The binder covered a surface of the target, a redoxin domain-containing protein from Alphaproteobacteria, formed by the end of a helix, the loop following it, and neighboring strands and loops.

Target sequence: MLKPGTKIPELEFPLLAGGSWALQPEANARLRLISFYRGAFCGFCTRFMQQLNDLHTEFAELGIDLAGVSVDSRAVAQAWAKKNQIDKVSVGYGLLRKDVEACGIFASHFSRDGQELYFAEPALWLVKPDGELYLTIQSSVSCGRPDLESLVAGLKLLAVQGFPTRGNA

The binder was a 119-residue nanobody with this starting sequence: DVQLVESGGGLVQAGGSLRLSCAASGFTFSSYHMYWGRQAPGKGREWVSGILSDGSITAYASSVKGRFTISRDNAKNTLYLQMNNLKPEDTALYYCARFDLARNRPGYWGQGTQVTVSS

Here is the predicted structure of the unmutated complex.
């Protein structure tokens, strides 16, 4: 599990809107929130991502851009985002198993009918423009997610303190 | 060009009060968190107080909590610091700052206004 105050590993994944999510320190002057989610099959993930989408203005006012990503294929992620009206969060897809492992995100899989279903378990990162991990929340199960209204309120308090580093002792 | 101009400093006796102002220009004031910092002679700059862009949340360094009040008037593009019950240890050059999105911290510090508290 990655420690706050350290740089995240190299991470890149394609976006539905085109291009890819990657750290570009000179081009990205904002905090980046990344929601790693289980996939389109997960109802808790869908509701969380819809709530995140609805709060996009609150996050934008705090200087935070929003992204979400799963191992889902482009087609699955695109249909899911359209069906659930997730249009204010940058939706990534095709998250690689090697990146889930390198990032220290919990993962699960099932074997059924000779096919493996692999997926990341829920995680939430807030990353500074230079790649420093500021906030991490992770769960091994689908129901372990923060209350987003409380998270926004807490981030506002951190903002007025100048976003001091926490959790790095 | 982001410009922050502090005023209202001066010499005051211990127990007295001052109100500092910071006139902001060159950016949409209401879109940014704002801060006060101070620097005593021979010391580094320290954070004193911060206020959210809409004024709804404030925070203070423990050394000034209960004595200082940060506020903002977004219609006048002005940040304030009301300083009450001043102590000699409050003597410093006081600066305002705007949130620096690129560095995710306070920045764009003004030139400062001197506050001197005599015992």
């Amino acid at each position: 599990m990655l420690k706050p105050g350290t740089k995240i590993p190299e991470l890149e994944f394609p976006l539905l809107a085109g291009g890819s999510w990657a750290l570009q320190p000179e081009a990205n002057a904002r905090l980046r929130l990344i929601s790693f989610y289980r996939g389109a099959f997960c109802g808790f993930c869908t509701r969380f991502m819809q709530q995140l989408n609805d709060l996009h203005t609150e996050f934008a006012e705090l200087g935070i851009d929003l992204a979400g990503v799963s191992v889902d294929s482009r087609a699955v992620a695109q249909a899911w985002a359209k069906k659930n009206q997730i249009d204010k969060v940058s939706v990534g897809y095709g998250l690689l198993r090697k990146d889930v492992e390198a990032c220290g995100i919990f993962a699960s899989h099932f074997s059924r009918d000779g096919q493996e279903l692999y997926f990341a378990e829920p995680a939430l990162w807030l990353v500074k423009p230079d790649g420093e991990l500021y906030l991490t929340i992770q769960s091994s199960v689908s129901c372990g997610r923060p209350d987003l209204e409380s998270l926004v309120a807490g981030l506002k308090l951190l903002a007025v303190q100048g976003f001091p580093t926490r959790g790095n002792a | 060009d982001v410009q922050l101009v502090e005023s209202g400093g001066g010499l005051v006796q211990a127990g007295g009060s001052l109100r500092l102002s910071c006139a902001a220009s060159g950016f949409t004031f209401s879109s940014y968190h704002m801060y006060w910092g101070r620097q005593a002679p021979g010391k580094g700059r320290e954070w004193v107080s911060g206020i959210l862009s809409d004024g709804s949340i404030t925070a203070y360094a423990s050394s000034v909590k209960g004595r200082f009040t940060i506020s903002r008037d977004n219609a006048k593009n002005t940040l304030y610091l009301q300083m009450n019950n001043l102590k000699p240890e409050d003597t410093a050059l006081y600066y305002c700052a705007r949130f620096d999105l690129a560095r995710n911290r306070p920045g764009y510090w003004g030139q400062g206004t001197q506050v001197t508290v005599s015992s």

Residues are numbered sequentially along each chain, not by an antibody scheme. All structures and binding outcomes are predictions from modeled interfaces, not measurements.

At the start, binder H33, Y35, W47, L52 and I57 gathered around target K156, A159, V160 and Q161 on the helix. In CDR3, F99, N104 and P106 covered target G162, F163 and L31. Each mutant was made from and compared with the template, meaning the best design so far.

Y35L+L101F was of interest because it was predicted to impair binding. Binder Y35, in CDR1, had hydrogen-bonded to the backbone of target A159 and rested against V160 and G162, whereas L101 in CDR3 only grazed the target. The mutant could not be placed reliably. Loss of the hydrogen bond was a plausible cause, although the two mutations were not separated.

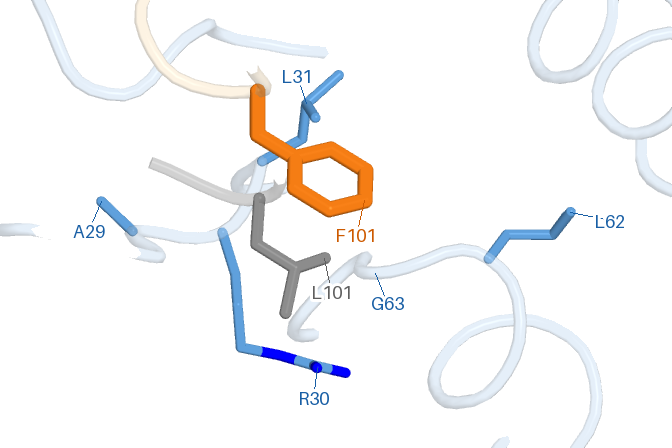
Close-up of L101F near target A29, R30, L31, L62 and G63, with the old side chain in gray, the new one in orange and target residues in blue. Each close-up shows one of several predicted models, with close polar atoms joined by dashes; the description keeps to bonds found in a majority of the models.

The bottom line on F99L was poorer predicted binding. Binder F99, in CDR3, had lain against target F163, and the leucine mutant had no dependable binding mode. In this template, a smaller side chain may have left that ring too little nonpolar cover.

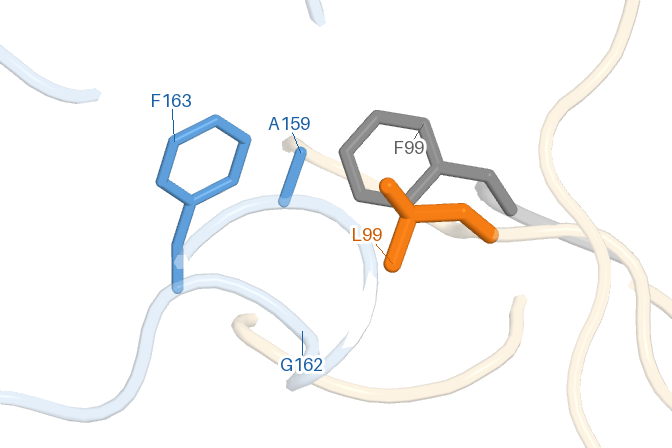
F99L beside target A159, G162 and F163.

I57V was flagged as probably tighter than the template in the model. This CDR2 position contacted target K156 and V160 before and after losing a methyl group, so the contacts did not explain the gain. The mutant became the template.

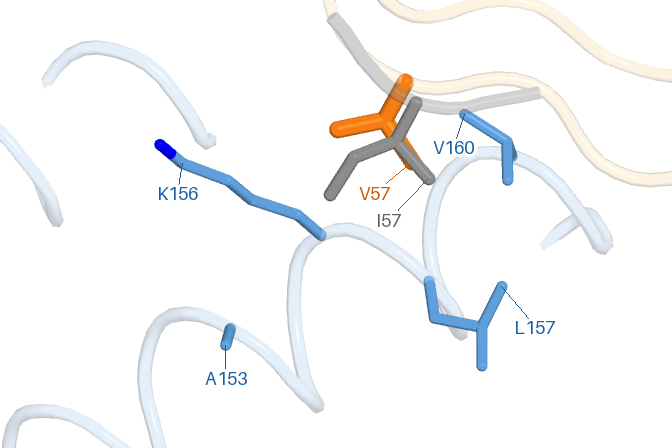
I57V beside target A153, K156, L157 and V160.

F99L, repeated alongside V57, merited a look because it was predicted to weaken binding. Replacing the ring that met target F163 again left the complex uncertain. The change in CDR2 had evidently not compensated, and F99 was retained.

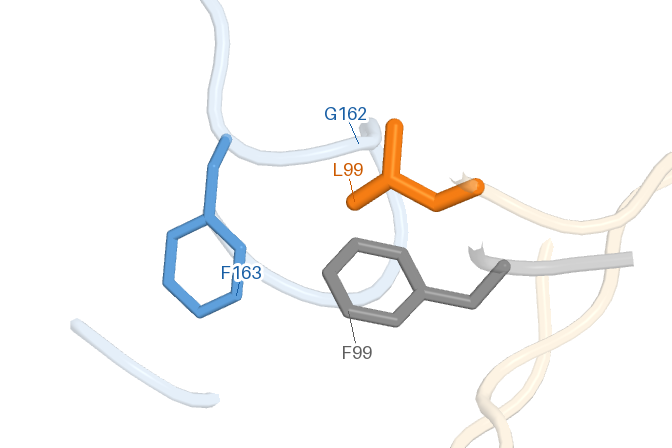
F99L with target G162 and F163.

For G50F+A59N+R105Y, the result was much poorer predicted binding. Binder G50 and A59, in CDR2, had lightly touched the target helix around V160, and R105 in CDR3 had brushed target G162. No reliable complex emerged. A ring in place of glycine may have crowded the helix, but no single mutation could be blamed.

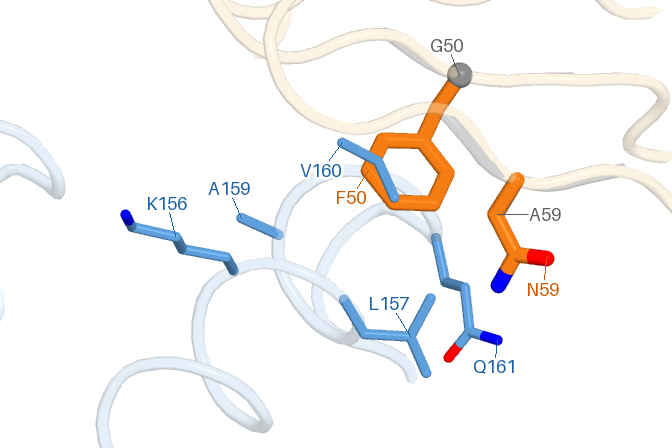
A59N and G50F, laid onto the earlier design's pose, near target K156, L157, A159, V160 and Q161.

V57E registered as probably far looser than the template in the prediction. Valine had sat against target K156 and V160, and the glutamate mutant found no settled position. Although the lysine offered an opposite charge, the site seemed to favor nonpolar contact with its hydrocarbon stem and with V160.

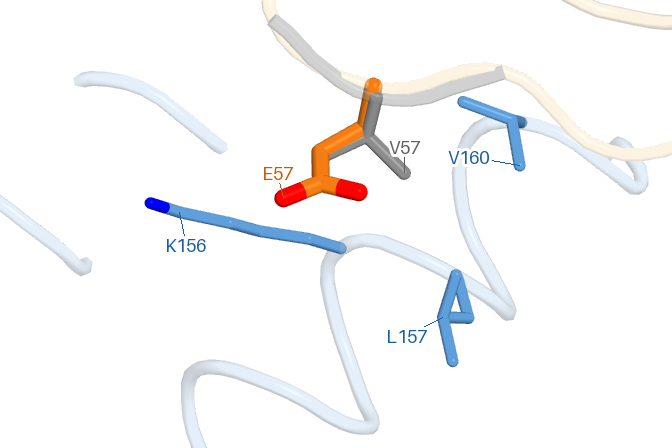
V57E near target K156, L157 and V160.

L101I+N104L deserved attention because it was predicted to improve binding. In CDR3, L104 kept the asparagine's contacts with target L31, K128 and F163 and added Y134. Binder position 101 went from resting on target A29 to only skimming A29 and P129. Leucine plausibly suited the largely hydrophobic patch better than a polar amide, although N104L was not tested alone. Both mutations were carried forward.

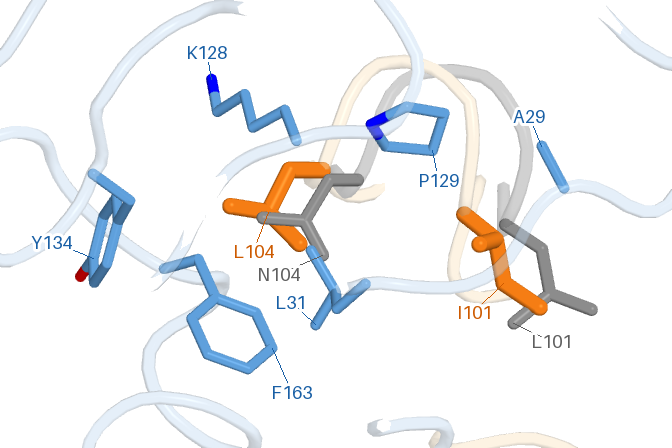
N104L and L101I among target A29, L31, K128, P129, Y134 and F163.

The verdict on Y35W+I51Y+A102Y was much poorer computed binding. Binder I51 in CDR2 and A102 in CDR3 had made only marginal contact, with target V160 and P129 respectively, while Y35 had supplied the hydrogen bond to target A159. The mutant had no trustworthy pose, perhaps because of the added bulk, the missing hydroxyl at position 35, or both.

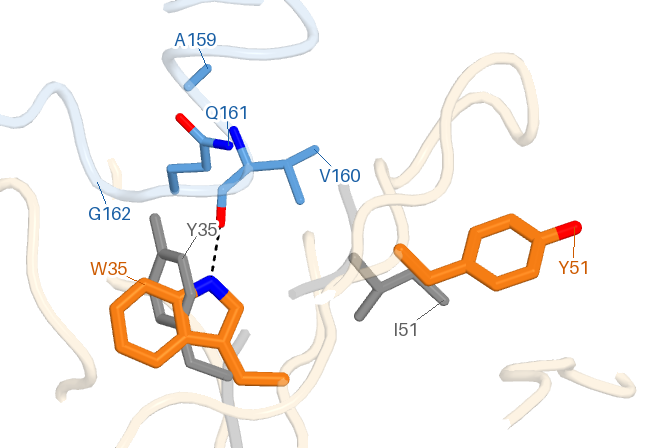
Y35W and I51Y near target A159, V160, Q161 and G162.

Y35W+V57F was marked as probably far looser than the template in the model. Both original residues had bordered target V160, with Y35 also bonding to target A159, and the mutant could not be positioned with confidence. Larger rings may not have fitted around the helix end.

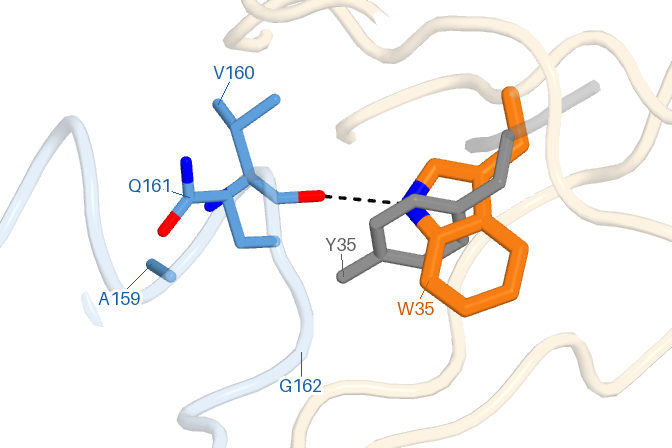
Y35W beside target A159, V160, Q161 and G162.

F99L, now in the template carrying I101 and L104, was notable because it was predicted to strengthen binding. Leucine contacted target F163 as phenylalanine had. Only L101I+N104L distinguished this mutant from the previous F99L mutant, so the reversal depended on that pair. Binder L104 also touched target F163 and may have provided enough nonpolar cover for a smaller neighbor to fit well. L99 was kept.

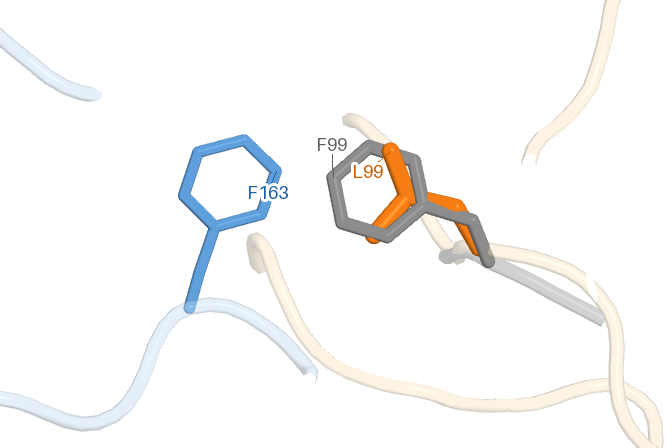
F99L next to target F163.

Y35L alone came down to much poorer predicted binding. Leucine could not reproduce the tyrosine's hydrogen bond to target A159, and no dependable complex formed. This single mutation showed that the template relied on Y35, though it did not distinguish the hydrogen bond from the ring's contacts with target V160 and G162.

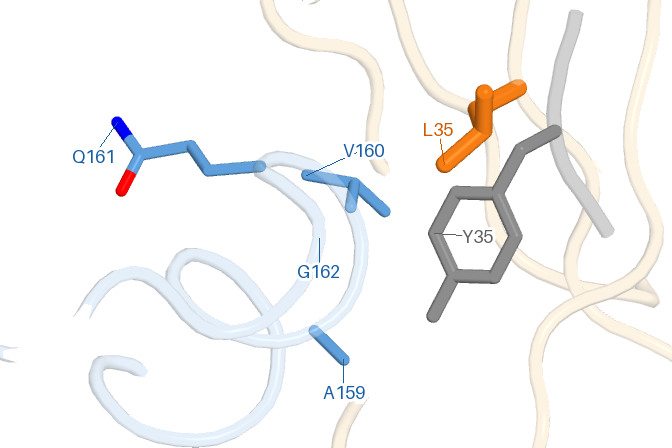
Y35L near target A159, V160, Q161 and G162.

V57Y+T58Y was flagged as probably binding far more loosely in the model. In CDR2, Y57 kept target K156 and V160 and added L157, while Y58 lost the threonine's faint contact with V160. The binder shifted, however: H33 left target A159, and Y35 lost both its hydrogen bond and its contact with target V160. Extra bulk in CDR2 apparently came at the expense of CDR1.

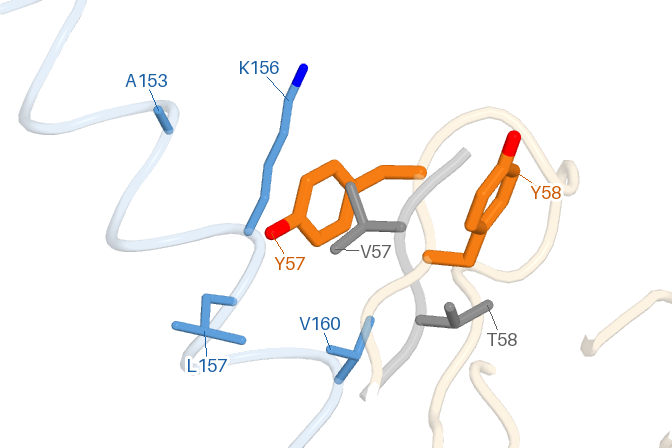
V57Y and T58Y near target A153, K156, L157 and V160.

R103N+L104T+R105F was worth noting because it was predicted to impair binding severely. The two CDR3 arginines had only brushed target K128 and G162, whereas L104 had covered target L31, K128, Y134 and F163. The mutant's placement was uncertain. A small, polar threonine on that patch was a likely contributor, but its effect was not isolated.

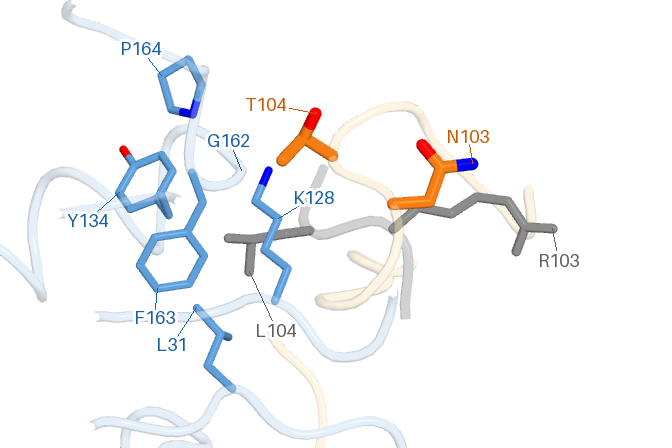
L104T and R103N near target L31, K128, Y134, G162, F163 and P164.

The bottom line on A102W was much weaker predicted binding. Alanine had only just reached target P129, yet tryptophan left no reliable binding mode. Its broad, rigid ring may have been hard to accommodate beside the target's loops.

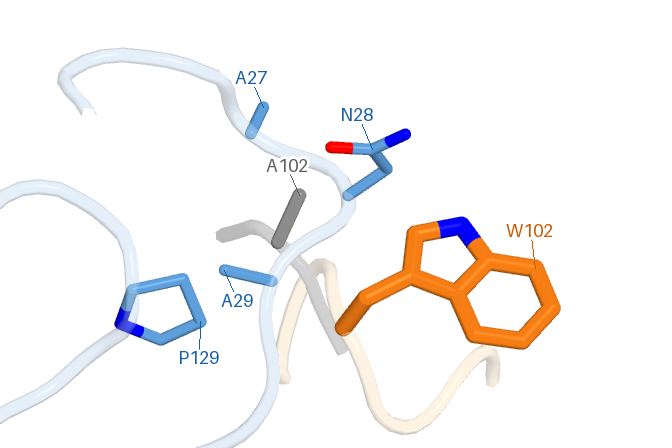
A102W near target A27, N28, A29 and P129.

H33V+I101L+A102R registered as probably tighter than the template in the prediction. In CDR1, V33 retained the histidine's contact with target A159 and added V160. Binder position 101, restored to leucine, remained peripheral. Where alanine had grazed target P129, R102 hydrogen-bonded to the backbone of target P25 and E26, suggesting that a long, flexible donor fitted where tryptophan had not. The individual contributions were unresolved, and all three mutations were kept.

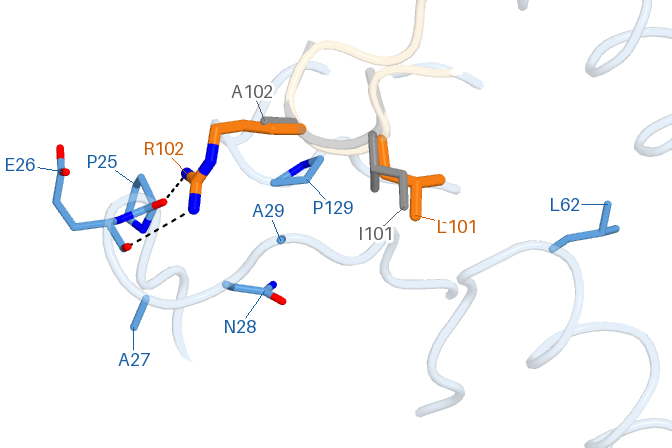
A102R and I101L near target P25, E26, A27, N28, A29, L62 and P129.

That mutant was the best design overall, with this sequence: DVQLVESGGGLVQAGGSLRLSCAASGFTFSSYVMYWGRQAPGKGREWVSGILSDGSVTAYASSVKGRFTISRDNAKNTLYLQMNNLKPEDTALYYCARLDLRRLRPGYWGQGTQVTVSS

It differed from the start by H33V+I57V+F99L+A102R+N104L and was predicted to bind far better, with a confidently modeled interface.

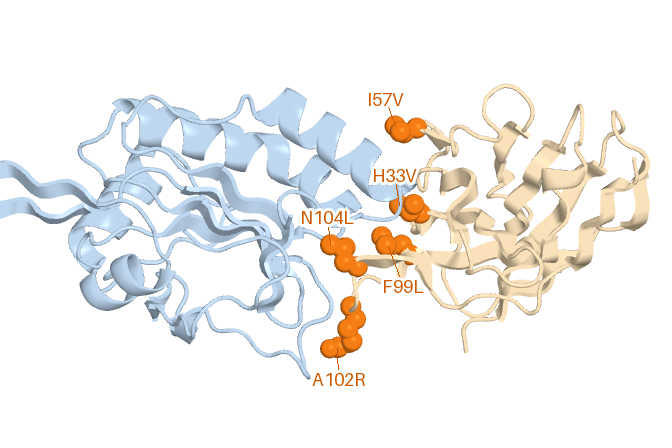
The whole final complex, with the target in pale blue, the binder in pale orange and side chains that differ from the start as orange spheres.

At the target's helix end, the predictions favored binder Y35, bonded to the backbone of target A159, with aliphatic V33, L52 and V57 around target V160. Framework W47 bonded to the backbone of target V160 and lay against Q161, and binder P106 covered target G162, although these two positions and L52 were never varied. Around target F163, the preferred designs had a hydrophobic leucine at binder position 104, and leucine at 99 was favored only after L101I+N104L. At the rim, the best design used a flexible hydrogen-bond donor, R102, to reach the backbone of target P25 and E26. The predictions disfavored replacing binder Y35, placing glutamate at 57 or placing tryptophan at 102, as well as combinations that added aromatic bulk to CDR2 or put threonine at 104.